# Tuning a nanobody against adenosylmethionine decarboxylase

The starting design is a 115-residue nanobody (VHH) that lies across a helix and a neighbouring strand of adenosylmethionine decarboxylase from Actinomyces.

Target: MRAGICSVTYGFHGAQHDRLNDPGLVHAALVEAAASAGLTAVASTHHAFEPQGLSAVVLLSESHIAAHTWPETGRAYVTLTSCKAMSRRAIEALGEQLAARLGASGVESRAVSLSEEGPR

Starting design: QVQLVESGGGLVQAGGSLRLSCAASGFSISGALAAWYRQAPGKEREWVAAIDSSGGTTKYADSVKGRFTISRDNAKNTVYLQMNSLKPEDTAVYYCYVVQQQPYWGQGTQVTVSA

Co-folded model of the target and the binder:
């Protein structure tokens, strides 16, 4: 009937400075990741930091994906909430896709899933 | 057919102004991030300005801050770049960029700023 809710936090390191400070590239990474998870983008916004870095949010039909970047240290975090269940393999593949876009040398992730039946 | 078409480029003297337009067809820019990028000969493409889906939040590259203004008119499905106080180093092909369900690029319009 209904799918469970999955929220994933990705941490990236070794990402390329110019990519993390590029709003178009970061937004493209977010919408492409959402599309890979079968989710539909409806609106976007961002906040620029001085001297560099950004927070970007893409509103999805029933959820969101967001990024926060630190170009000066090559670090970024991405949070995705999905209304569709995601396998561990899909979660890891999405992390690798995002890492390639950001030019990151590494990624780690943590996921939380809630089902209609709840934890038992 | 999805297209982004830029217009308004051309030759202008240093200190002058140009306004670029980017008309989208085949999809709505409502809900999408829009941006302008530029590429000078022999250089990599670089972002210039970005604007969120509502037009409320903008970001500019340091090299253009205070001189360039990005705007959008969602009802006309169009993105703009007002370029003031132009310098020879602004000479480049300017590309419209819209991130809807996927990224879309325009074909580019040449801006040449003579000393």
């Amino acid at each position: 009937m209904r799918a469970g809710i999955c929220s994933v936090t990705y941490g990236f390191h070794g990402a390329q400075h110019d990519r993390l400070n590029d709003p178009g590239l970061v937004h493209a990474a977010l919408v492409e990741a959402a599309a890979s998870a079968g989710l539909t983008a409806v609106a976007s916004t961002h906040h620029a930091f001085e001297p560099q870095g950004l927070s970007a949010v893409v509103l999805l039909s029933e959820s969101h994906i967001a990024a926060h970047t630190w170009p000066e240290t090559g670090r970024a975090y991405v949070t995705l909430t999905s209304c569709k269940a995601m396998s561990r393999r899909a979660i890891e593949a999405l992390g690798e896709q995002l890492a390639a876009r950001l030019g990151a040398s590494g990624v780690e992730s943590r996921a939380v899933s809630l089902s209609e039946e709840g934890p038992r | 057919q999805v297209q982004l078409v830029e217009s308004g480029g051309g030759l202008v003297q240093a200190g002058g102004s140009l306004r670029l337009s980017c008309a989208a067809s085949g999809f709505s820019i409502s809900g999408a991030l829009a941006a302008w990028y530029r590429q000078a000969p022999g250089k990599e493409r670089e972002w210039v300005a970005a604007i969120d889906s509502s037009g409320g939040t903008t970001k500019y590259a340091d090299s253009v801050k205070g001189r360039f203004t990005i705007s959008r008119d969602n009802a006309k499905n169009t993105v703009y770049l007002q370029m003031n106080s132009l310098k020879p180093e602004d000479t480049a092909v300017y590309y419209c960029y819209v991130v809807q369900q996927q990224p879309y690029w325009g074909q580019g319009t040449q801006v040449t700023v003579s000393a």

Numbering runs sequentially along each chain, with no antibody scheme. All structures are computed, and every verdict on binding is a prediction from a modelled interface, not a measurement.

The binder's Leu33, Tyr97, Val99 and Pro103 rest along the target helix, around Gly24, His27, Ala28 and Val31. The binder's Leu33, Asp52, Ser53 and Thr57 line the target strand from Ser44 to His46. From the framework, Tyr37 and Trp47 meet the target's Asp22, and Lys65 forms a salt bridge with its Glu50. Each trial mutates the incumbent, the best design so far.

## Trial 1: A32E

The binder's Ala32, in CDR1, only grazes the target's Ser44. The A32E variant is predicted to bind far less avidly than the incumbent. No reliable docked arrangement emerges, so there are no new contacts to inspect. Perhaps a long, charged side chain is hard to accommodate beside the strand.

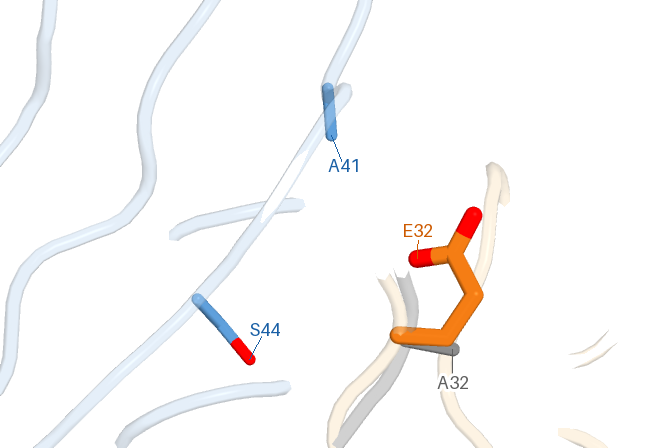
A32E laid onto the earlier design's pose near target Ala41 and Ser44, with the old side chain gray, the new one orange and target residues blue. These views use one predicted model apiece and draw its polar contacts as dashes; the text follows the consensus of the predictions, so the two can differ.

## Trial 2: L33V, S53T, T57I

The binder's Leu33 leans on target His27, Leu33 and Ser53 both hydrogen-bond to target Ser44, and Thr57 touches target His46. The predicted affinity class for this trio is severely compromised, and the complex cannot be placed with confidence. All the replacements are beta-branched and might crowd the strand, but their effects cannot be separated here.

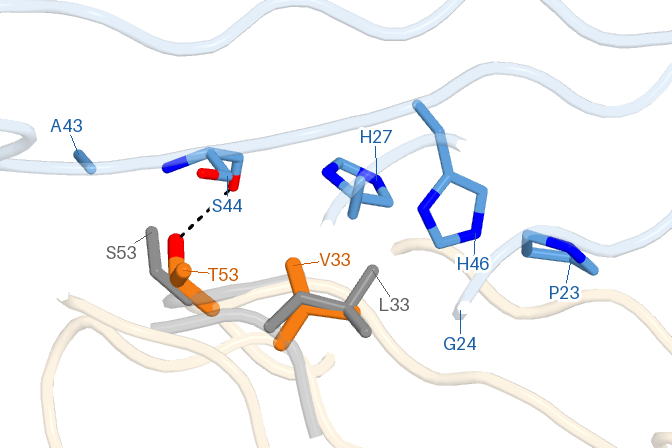
L33V and S53T with target His27, Ser44 and His46.

## Trial 3: G31A, A32Y, Y97R

The binder's Gly31 and Ala32 skim the target strand, while Tyr97 covers target Gly24 and hydrogen-bonds to its backbone. Following these mutations, the modelled complex shows greatly impaired binding, with no dependable pose. Extra bulk in CDR1 or a charge against the helix could be responsible.

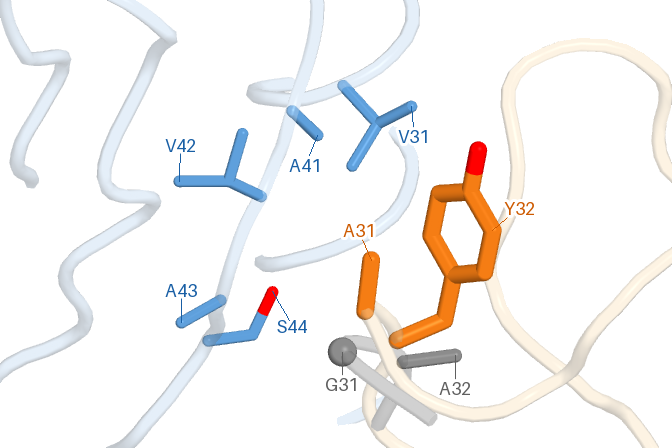
G31A and A32Y with target Val31 and Ala41 through Ser44.

## Trial 4: G31D

The binder's Gly31 lies lightly against target Val42, Ala43 and Ser44. What is modelled here is G31D alone, and it appears to impair binding. The aspartate does contact target Val42, but a hydrophobic neighbour offers a carboxylate nothing to pair with. Glycine's backbone freedom may also matter to the loop.

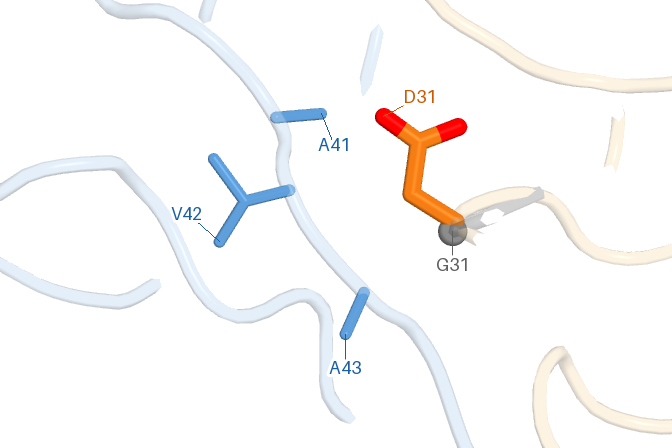
G31D beside target Ala41, Val42 and Ala43.

## Trial 5: S53A, K59R, Y97V

The binder's Ser53 bonds to target Ser44, Lys59 lies against target Pro23, Ala48 and Leu54, and Tyr97 caps target Gly24. This combination is predicted to be a major setback.

Arg59 gains hydrogen bonds to target Asn21 and the backbone of Phe49, Pro51 and Gly53. However, Ala53 loses the Ser44 bonds and Val97 has no lasting contact. The binder's Asp52 also stops packing on target Thr45, and Gln101 releases target Ala41. The peripheral gains apparently cannot repay these losses.

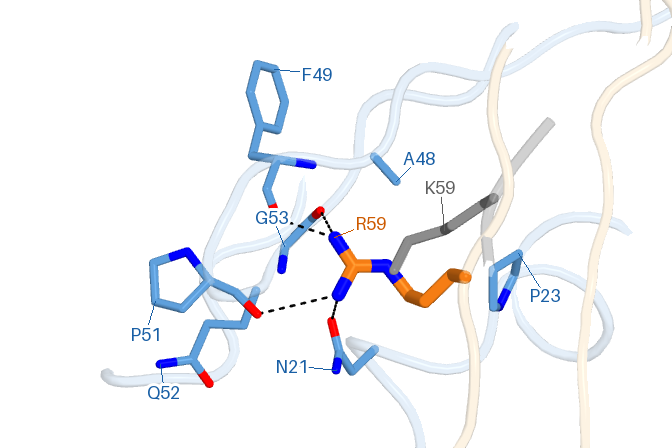
K59R with target Asn21, Pro23, Ala48, Phe49, Pro51, Gln52 and Gly53.

## Trial 6: G31R, T58V, V99T

The binder's Gly31 and Thr58 merely brush the target strand, whereas Val99 sits against target His27 and Val31. The variant is expected to bind much less avidly than the incumbent, and no trustworthy pose is found. Threonine makes a hydrophobic contact more polar and arginine adds bulk to CDR1, though neither is tested alone.

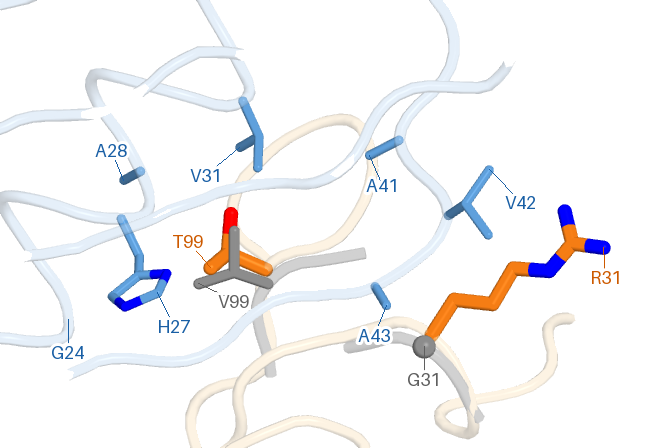
V99T and G31R with target His27, Val31 and Ala41 through Ala43.

## Trial 7: L33F, T57N, Y97L

The binder's Leu33 contacts target His27 and Ser44, Thr57 rests on target His46, and Tyr97 packs and hydrogen-bonds at target Gly24. The predicted affinity class is improved, and all three mutations carry forward into a new incumbent.

Phe33 keeps the backbone bond to Ser44 and spreads across target Pro23, Gly24, His27 and His46, bridging helix and strand. Asn57 adds hydrogen bonds to target Thr45 and His46. Leu97 still covers Gly24, without tyrosine's hydrogen bond. Fuller packing and better strand bonding plausibly both help, but the credit belongs to the set.

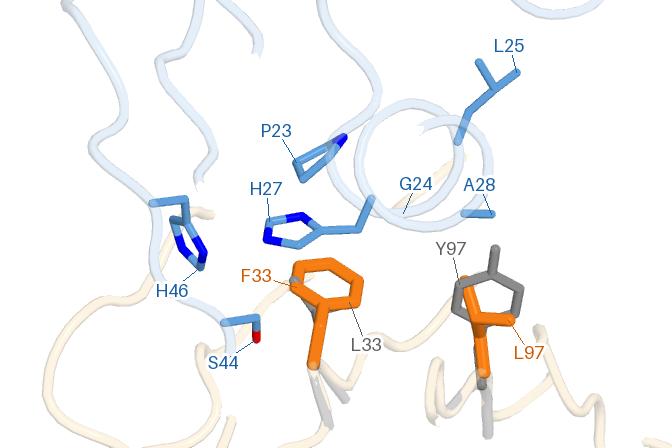
L33F and Y97L with target Pro23, Gly24, His27, Ser44 and His46.

## Trial 8: I51P

The binder's Ile51, in CDR2, has only glancing contact with target His46. Following I51P, the complex is predicted to show impaired binding.

Pro51 is just as marginal a contact, but its surroundings change. The binder's Asn57 and Lys59 gain backbone partners at target Ala48 and Phe49, while Phe33 loses its bond to Ser44 and Asp52 lets go of Thr45. Proline probably distorts the start of CDR2, trading central contacts for outer ones.

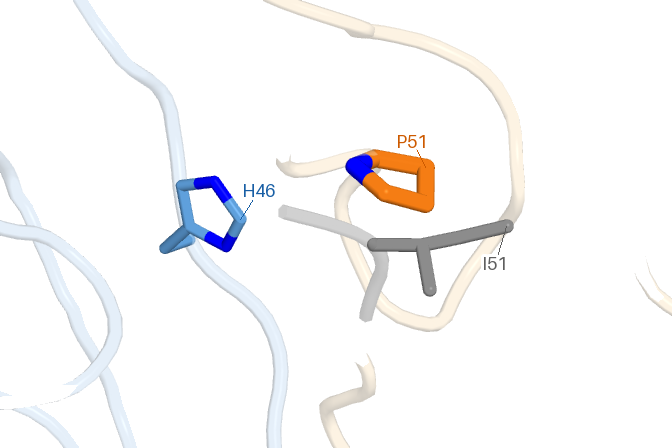
I51P near target His46.

## Trial 9: N57W

The binder's Asn57 hydrogen-bonds to target Thr45 and His46 and packs against the latter. The modelled N57W mutation appears to weaken binding.

Trp57 covers target Pro23, His46, His47 and Ala48 but makes neither hydrogen bond. The binder's Phe33 loses its Ser44 bond too, and Asp52 loses Thr45. This spot seems to value a well-placed polar group over sheer surface area.

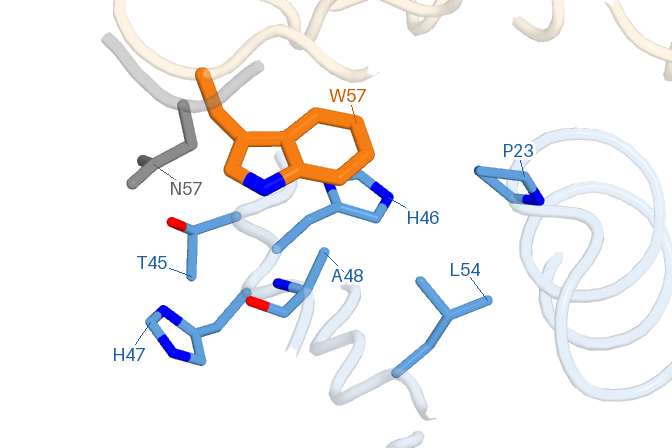
N57W with target Pro23 and Thr45 through Ala48.

## Trial 10: F33M, S53E, L97R

The binder's Phe33 spans the target's helix and strand, Ser53 bonds to target Ser44, and Leu97 covers target Gly24. Computationally, the trio is likely a large setback, with no credible docked structure. It removes a rigid ring and puts charges at close contacts. Arg97 also featured in trial 3, which makes it suspect without isolating it.

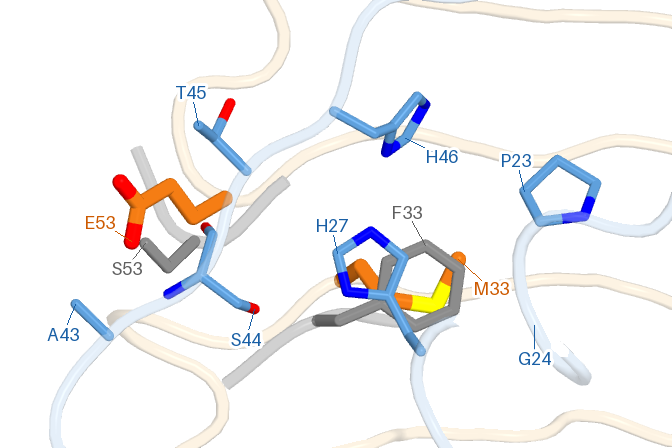
F33M and S53E with target Pro23, His27, Ser44 and His46.

## Trial 11: F33L, N57S, Q100T

The binder's Phe33 and Asn57 hold the target strand from Ser44 to His46, Phe33 also covers the helix, and Gln100 grazes target Val31 and Ala41. This variant is predicted to bind far less avidly than the incumbent.

Leu33 gives up target Gly24 and the Ser44 bond, Ser57 hardly reaches the strand, and Thr100 stays peripheral. The binder's Ser53 loses its backbone pairing with Ser44, and Gln101 its bond to Ala41. The smaller side chains may together loosen the whole strand contact.

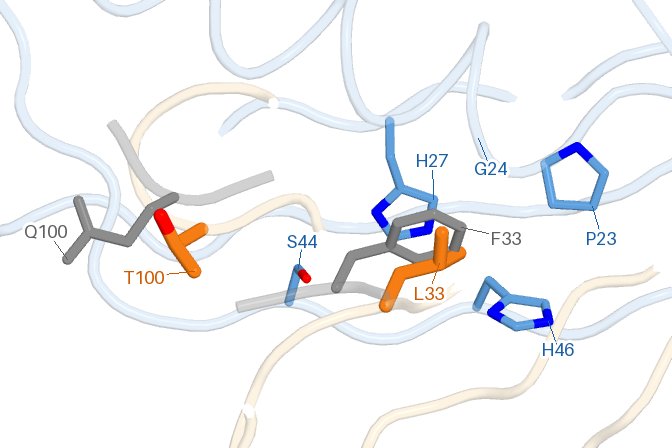
F33L and Q100T, with target Pro23, Gly24, His27, Ser44 and His46.

## Trial 12: F33Y, S53P, P103V

The binder's Phe33 lies between the target's helix and strand, Ser53 pairs with target Ser44, and Pro103 touches target Ala28 and Glu32. The computed affinity class is badly compromised.

The binder shifts position. Tyr33 keeps the ring's packing and bonds to the backbone of target Gly24, while Val103 retains only Ala28. Positions 33 and 53 lose their Ser44 bonds, and Asp52 and Asn57 lose theirs to Thr45. Proline has no backbone NH to donate, making S53P a plausible but unproven culprit.

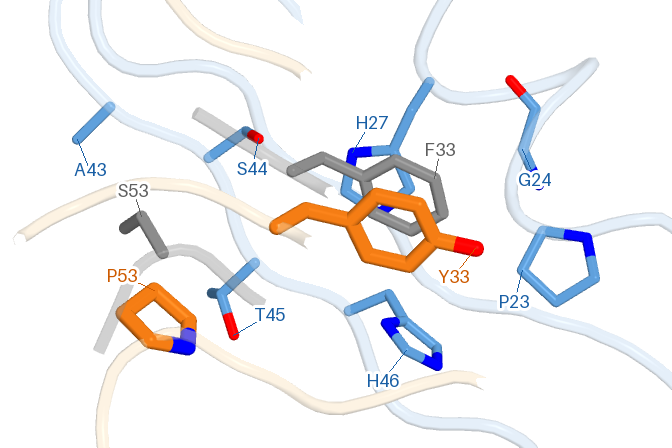
F33Y and S53P with target Gly24, His27, Ser44, Thr45 and His46.

## Trial 13: P103E

The binder's Pro103, in CDR3, rests against target Ala28 and Glu32. Following P103E, the modelled complex shows improved binding, and this variant becomes the incumbent.

Glu103 keeps the Ala28 contact, drops Glu32 and forms a salt bridge with target Arg101. That bridge is the likely source of the gain. Unlike the aspartate in trial 4, this carboxylate finds a complementary charge.

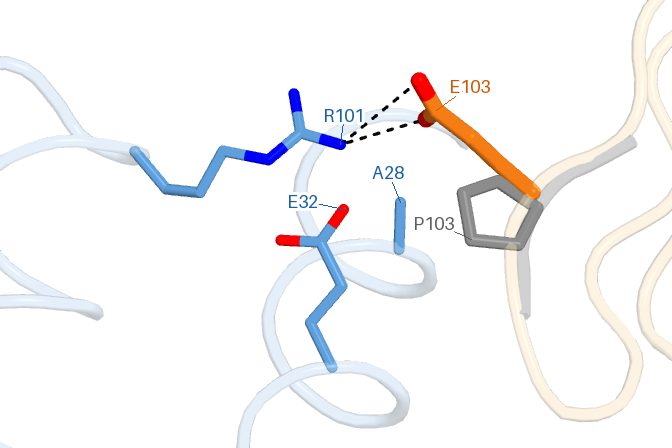
P103E with target Ala28, Glu32 and Arg101.

## Trial 14: N57S, Q101T, Q102R

The binder's Asn57 bonds to target Thr45 and His46, Gln101 bonds to the backbone of target Ala41, and Gln102 brushes target Val31. Modelled together, the mutations appear to impair binding.

Ser57 bonds to the His46 backbone but misses Thr45. Thr101 loses Ala41 and, like Arg102, only skims Val31. Serine and threonine may simply lack the reach of the amides they replace.

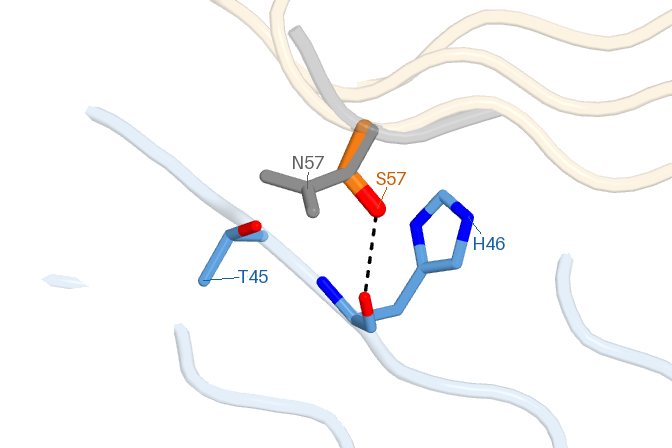
N57S beside target Thr45 and His46.

## Trial 15: S53T

The binder's Ser53 hydrogen-bonds to the backbone of target Ser44 through both its backbone and its side chain. S53T is predicted to be a setback.

Thr53 preserves those bonds and adds packing on target Ala43. Elsewhere, though, the binder's Phe33 loses its Ser44 bond and Val99 comes off target His27. The added methyl group probably nudges neighbouring contacts out of place.

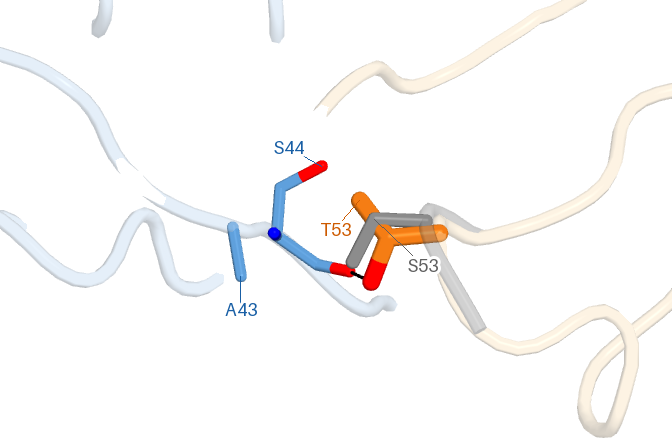
S53T with target Ala43 and Ser44.

## Trial 16: S53H

The incumbent again offers Ser53, with its backbone and hydroxyl bonded to target Ser44. The S53H variant is expected to bind less avidly than the incumbent.

His53 keeps the backbone pairing but loses the side-chain bond, and a new backbone bond from the binder's Gly31 to Ser44 does not compensate. Taken with S53T, this suggests the site wants both a hydroxyl and a small side chain.

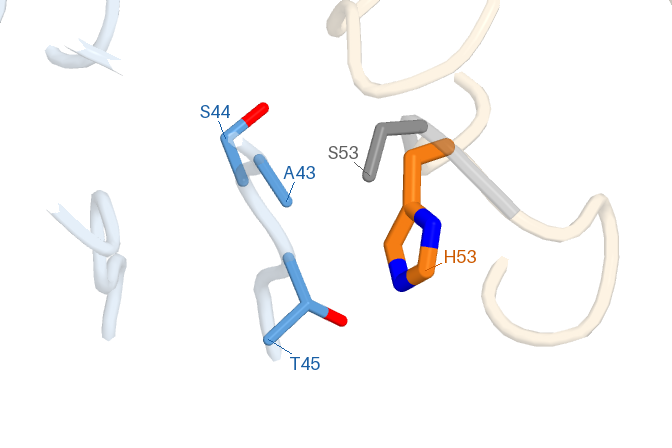
S53H with target Ala43, Ser44 and Thr45.

## The resulting design

The overall best comes from trial 13 and carries L33F, T57N, Y97L and P103E. It is predicted to bind better than the start, with moderate confidence in the modelled interface.

Final design: QVQLVESGGGLVQAGGSLRLSCAASGFSISGAFAAWYRQAPGKEREWVAAIDSSGGNTKYADSVKGRFTISRDNAKNTVYLQMNSLKPEDTAVYYCLVVQQQEYWGQGTQVTVSA

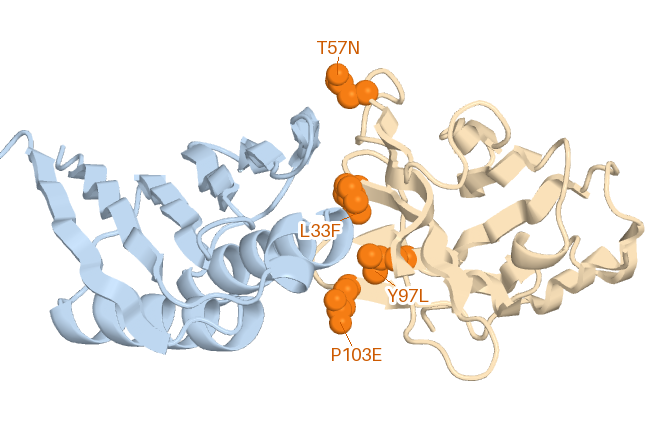
The whole final complex, with the target pale blue, the binder pale orange and side chains that differ from the start as orange spheres.

## What this target wants

Along the target's Ser44 to His46 strand, the predictions favor compact hydrogen-bonding residues: the binder's Asp52, Ser53 and Asn57. The backbone bond from binder position 33 to Ser44 also looks important, since several weaker variants lose it.

Against the target helix, they favor hydrophobic cover, with binder Phe33 bridging to the strand, Leu97 over Gly24, and Val99 on His27, Ala28 and Val31. Phe33 and Leu97 arrived together with Asn57, so their individual worth is less certain.

At the rim, they favor polar residues that reach a partner, most clearly binder Glu103 with target Arg101. The binder also retains Lys65 with target Glu50, Gln101 with Ala41, and Tyr37 with Asp22. Its Glu44 sits near the like-charged target Asp18, a possible liability left untested.

The predictions argue against acidic residues at binder positions 31 and 32, proline at 51, enlarging Ser53, and tryptophan at 57. Extra contacts tend not to pay when they cost hydrogen bonds to the strand.